Changing a nanobody against ribonuclease VapC

The target is the bacterial ribonuclease VapC: MYFVDSNTCIYFMNGKFPSIREKFLSISPKNIKISSVVKGELLLGAFKSRTREATTEKVEKFLKPFEIVDFTDKMSYDYAEIRKDLEFAGTPIGANDLLIAATVLHENAILITHNVDEFSRVNGLKIEDWVEDNTYPPFQH

The starting nanobody, numbered sequentially along its chain, is: QLQLVESGGGLVQAGGSMRLSCAASRNIAFFYMGWHRQAPGKQRELVAKIELDEPSYADSVKGRFTISRDNTKNTVYLQMNSLKVEDTAVYYCAAEIFISDETYWGQGTQVTVSS

Every structure, gain, loss and tie described here is computed rather than measured.

1. Problem: The starting nanobody, our first parent sequence, has no reliable modelled position on the target, so N27 in its CDR1 has no assignable contacts. How does N27V compare with it? Solution: The mutant probably underperforms. It cannot be placed reliably either, so contacts offer no explanation, and N27 stays.

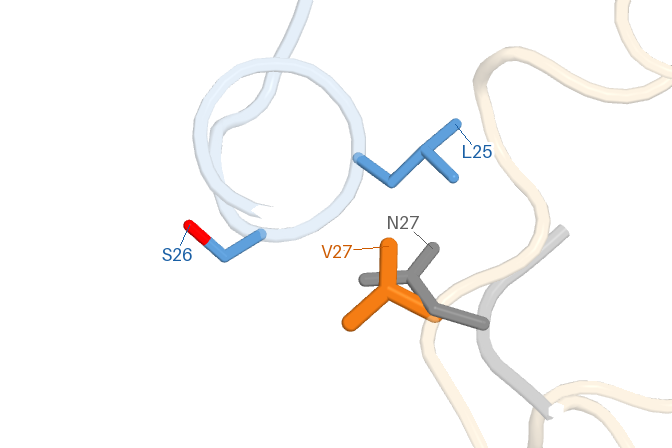
N27V near target L25 and S26, with the old side chain gray, the new one orange and target residues blue. These views use one predicted model apiece and draw its polar contacts as dashes; the text goes by what most predictions agree on, which may be fewer bonds.

2. Problem: Binder F98, in CDR3, likewise has no dependable contacts. Does F98Y help or hurt binding? Solution: It is predicted to help, and this mutant becomes the parent sequence. Y98 lies against target F12, K61, F62 and P65, with one hydrogen bond from its backbone to K61 and another to the backbone of F62. The added hydroxyl plausibly anchors the ring in a largely nonpolar site.

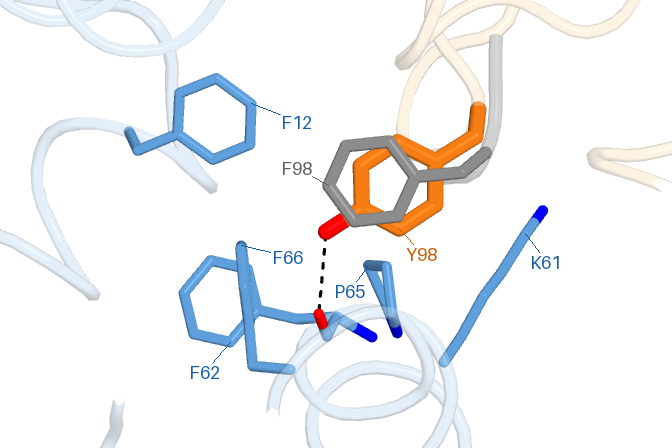
F98Y among target F12, K61, F62, P65 and F66.

3. Problem: Binder F31, in CDR1, rests on target L25. Is F31V predicted to improve on the parent sequence? Solution: No, it is a large step backward, and F31 stays. The nanobody no longer has a convincing placement, perhaps because valine, though hydrophobic, is too short to cover L25 as a ring does.

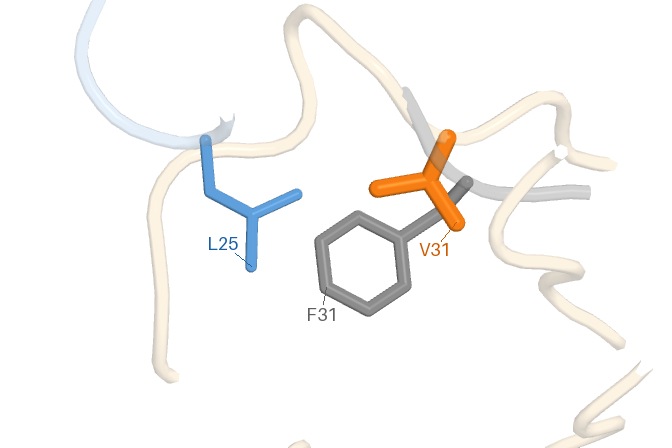
F31V beside target L25.

4. Problem: Binder I99, in CDR3, touches target F12, M13 and F62. How does I99V fare against the parent sequence? Solution: It probably does worse and is set aside. The modelled arrangement becomes uncertain. Valine is only one carbon smaller, which suggests that this hydrophobic patch needs to be filled closely.

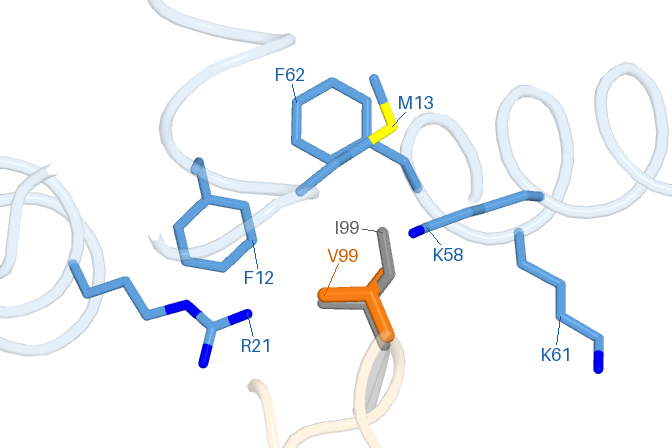
I99V with target F12, M13, R21, K58, K61 and F62.

5. Problem: Binder S100, in CDR3, makes no consistent contact with the target. Is S100K a help or a hindrance? Solution: It is expected to hurt binding, so serine stays. The mutant cannot be positioned with confidence. No lost contact at this position explains that, though the new positive charge may be unwelcome near target R21.

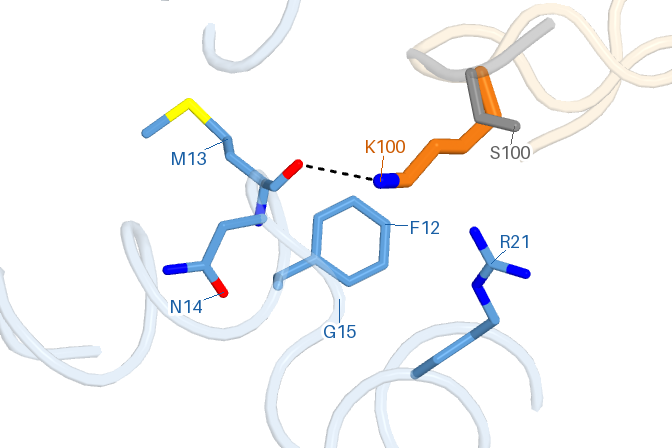
S100K with target F12, M13, N14, G15 and R21.

6. Problem: Binder Y98 contacts target F12, K61, F62 and P65, hydrogen bonding with K61 and F62. Would Y98N be an improvement? Solution: No, the prediction is a major setback, and tyrosine stays. No trustworthy complex emerges. Asparagine can form hydrogen bonds, but it presumably lacks the reach and broad surface of the tyrosine ring.

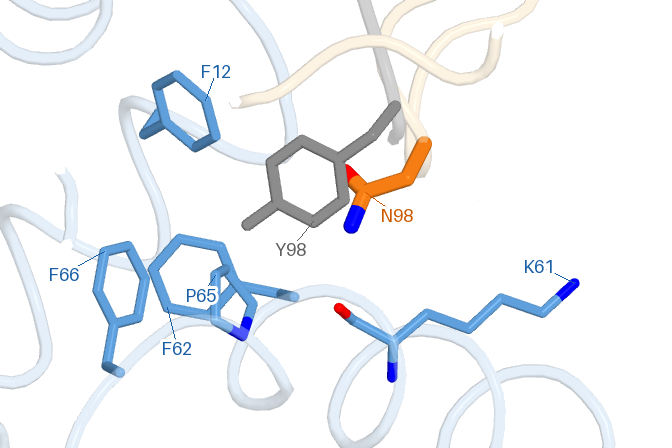
Y98N among target F12, K61, F62, P65 and F66.

7. Problem: F31Y adds a hydroxyl to the CDR1 ring that leans on target L25. How does this mutant compare? Solution: It probably matches the parent sequence, which keeps F31. Y31 still meets L25. Taken with the valine result, this suggests that the ring does the work and the hydroxyl is merely tolerated.

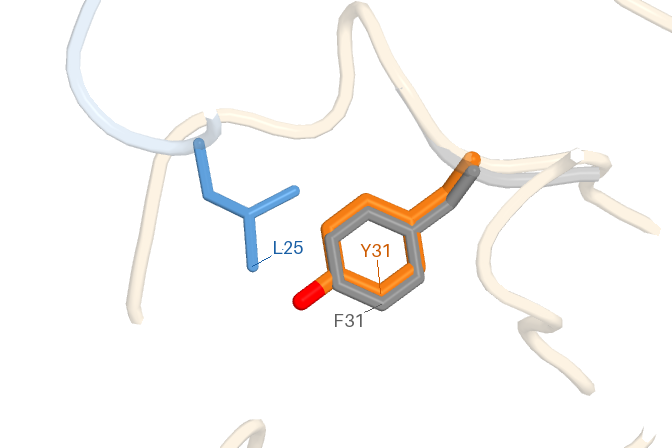
F31Y beside target L25.

8. Problem: Y98E puts an acid in place of the CDR3 ring that sits against target F12, K61, F62 and P65. Does it help or hurt? Solution: It hurts predicted binding badly and is dropped. The nanobody has no dependable placement. Glutamate could in principle pair with K61, but that seems a poor trade for losing the ring and bringing a charge among nonpolar groups.

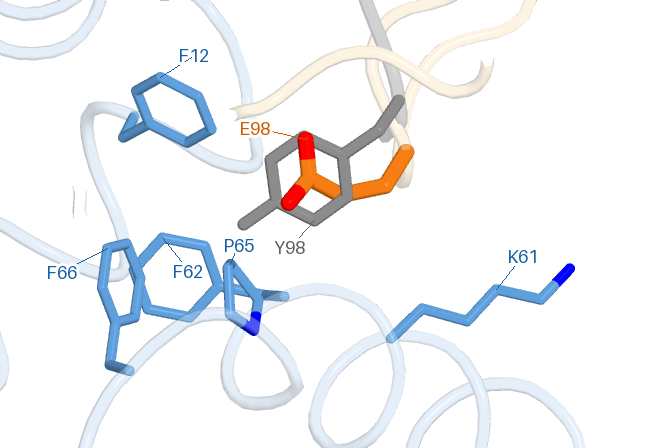
Y98E among target F12, K61, F62, P65 and F66.

9. Problem: Binder L52, in CDR2, only grazes target P65. Is L52F predicted to be an improvement? Solution: Yes, and it joins Y98 in the parent sequence. F52 settles against P65, while binder I97 gains contact with target L25. Aromatic rings stack well on proline, so the broader side chain likely fills a gap that leucine leaves open.

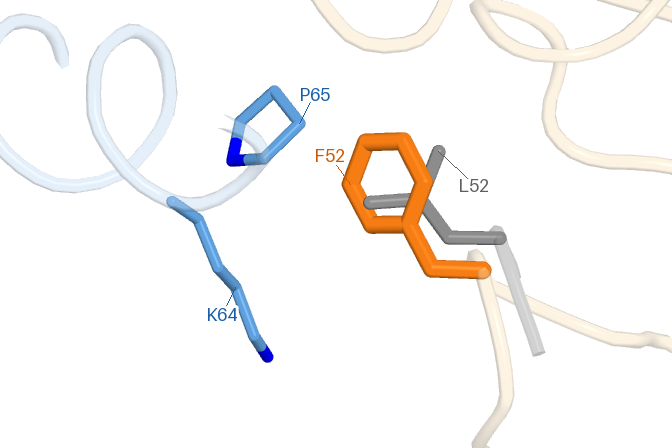
L52F beside target K64 and P65.

10. Problem: Binder R26, in CDR1, forms a salt bridge with target E22 and lies along L25. How does R26Y measure up? Solution: It probably falls short of the parent sequence, so R26 stays. Y26 finds no lasting contact, and binder I97 loses target L25. Binder E102 gains a salt bridge with target R21, but this apparently does not repay the losses.

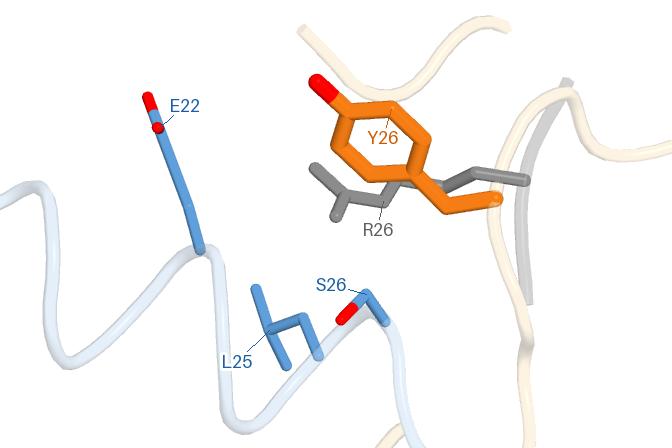
R26Y near target E22, L25 and S26.

11. Problem: Binder F30, in CDR1, nestles among target F24, L25, P29, I32 and F66. Does F30L help or hurt? Solution: It helps in the prediction, and the parent sequence now carries L30, F52 and Y98. L30 keeps target F24, L25, P29 and F66, and exchanges I32 for P65. The contacts alone do not settle why this is better, but a smaller hydrophobic side chain may seat more comfortably.

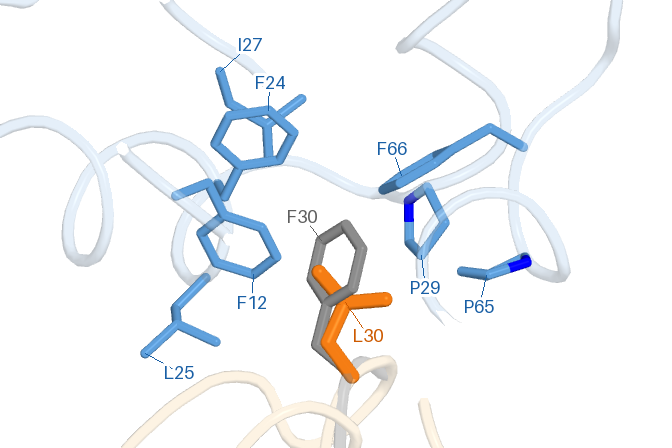
F30L with target F12, F24, L25, I27, P29, P65 and F66.

12. Problem: In this parent sequence, binder S100 just brushes target R21. Would S100D be a step forward? Solution: No, the two are predicted to be roughly equal, and serine stays. D100 does form a salt bridge with R21, but the cost of drawing both charges away from water may cancel the gain. The acid is tolerated where lysine is not, which fits a positive neighbor.

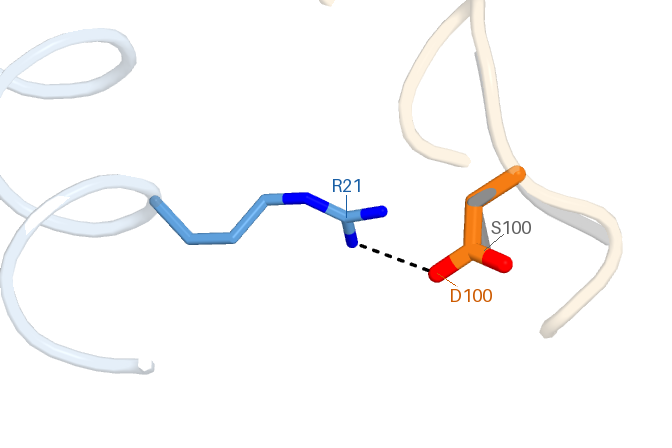
S100D beside target R21.

13. Problem: With L30 in place, binder R26 still pairs with target E22 and touches L25. How does R26Y perform in this setting? Solution: It probably underperforms the parent sequence and is not kept. This time Y26 reaches L25, and binder E102 again pairs with target R21. Both tyrosine mutants lack the salt bridge to E22, making its loss the likeliest cause.

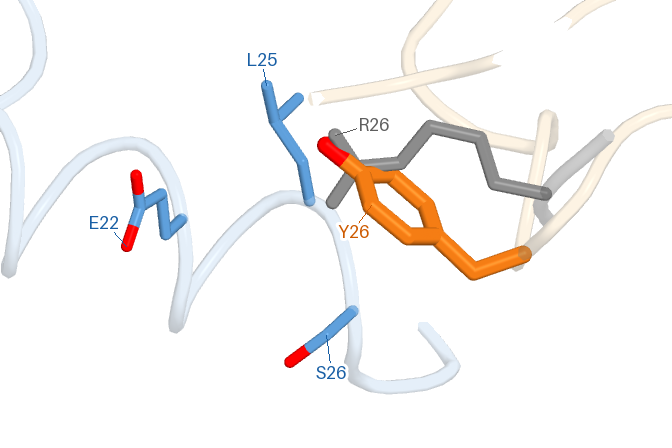
R26Y with target E22, L25 and S26.

14. Problem: Binder I99 now contacts target F12, M13, K58, K61 and F62. Does I99F strengthen or weaken binding? Solution: It is predicted to weaken it greatly, so isoleucine stays. F99 retains only F12 and M13. Elsewhere, binder R26, L30 and Y98 lose their packing against target L25, F24 and K61, respectively. Binder R26 gains a hydrogen bond to the backbone of target E22, and binder E102 a salt bridge with target R21, yet the bulky ring seems to unsettle the wider interface.

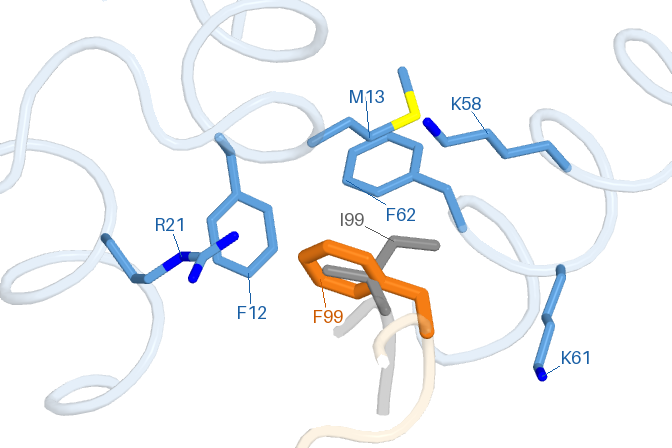
I99F with target F12, M13, R21, K58, K61 and F62.

15. Problem: Binder F31, now next to L30, still rests on target L25. Is F31V an improvement on this parent sequence? Solution: No, it is a large predicted step backward, and F31 stays. The complex again becomes uncertain, suggesting that the changes at binder positions 30 and 52 cannot stand in for a ring here.

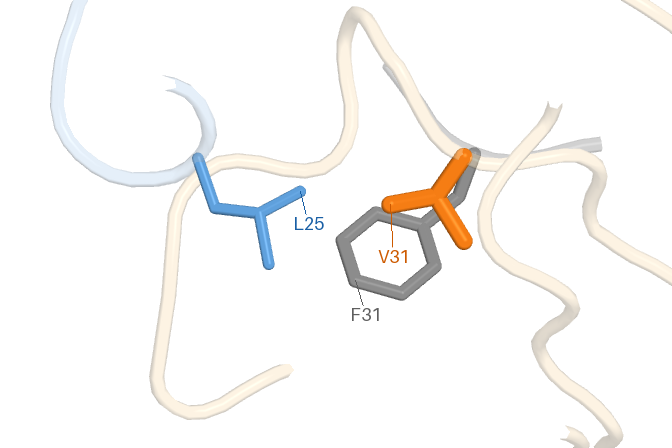
F31V next to target L25.

16. Problem: I99Y replaces the CDR3 isoleucine that touches target F12, M13, K58, K61 and F62. How does it compare with the parent sequence? Solution: It probably performs far worse and is set aside. Y99 keeps all those partners, and binder E102 pairs with target R21, but binder Y98 loses both its packing and its backbone hydrogen bond with target K61. As with phenylalanine, a ring at 99 appears to disturb its neighbor.

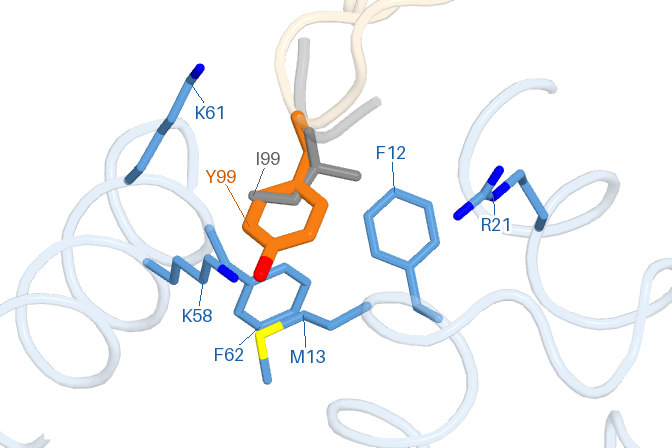
I99Y with target F12, M13, R21, K58, K61 and F62.

17. Problem: Binder L30, in CDR1, sits among target F24, L25, P29, P65 and F66. Does L30S help or hurt? Solution: It is expected to hurt binding severely, and leucine stays. The mutant has no reliable placement. Small, polar serine presumably leaves bare a hydrophobic surface that either leucine or phenylalanine can cover.

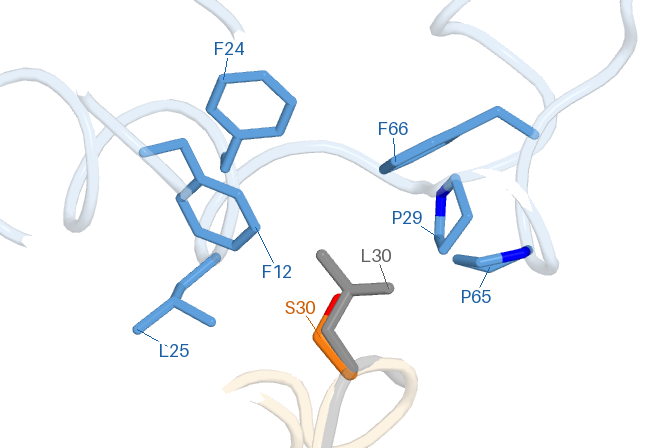
L30S laid onto the parent sequence's pose, with target F12, F24, L25, P29, P65 and F66.

The best design overall carries F30L, L52F and F98Y. It is predicted to be far better than the start, although its modelled interface is only moderately certain.

Its sequence is: QLQLVESGGGLVQAGGSMRLSCAASRNIALFYMGWHRQAPGKQRELVAKIEFDEPSYADSVKGRFTISRDNTKNTVYLQMNSLKVEDTAVYYCAAEIYISDETYWGQGTQVTVSS

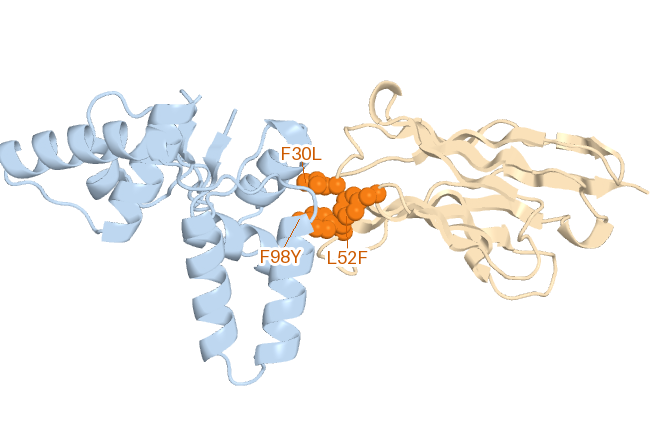
The whole final complex, with the target pale blue, the binder pale orange and the side chains that differ from the start as orange spheres.

The predictions favor a binder that fits closely against this target's helices and the adjoining loop residues P65 and F66. In CDR3, they favor tyrosine at 98, which combines packing against target F12, K61, F62 and P65 with hydrogen bonding. Beside it they favor isoleucine at 99, where valine seems too small and aromatic rings too bulky.

In CDR1, they favor leucine at 30 for the hydrophobic patch around target F24 and F66, phenylalanine or tyrosine at 31 over target L25, and arginine at 26 opposite target E22. In CDR2, they favor phenylalanine at 52, against target K64 and P65. The final model also has binder A29 on target P29, binder Y32 on target K61, binder I97 on target R21 and L25, and a salt bridge from binder E54 to target K64, though no mutant tests these positions.

The predictions weigh most heavily against serine at binder position 30, valine at 31, asparagine or glutamate at 98, and rings at 99. They also disfavor tyrosine at 26, valine at 27 or 99, and lysine at 100. An extra salt bridge to target R21 brings no clear predicted gain, so preserving the hydrophobic fit appears to come first.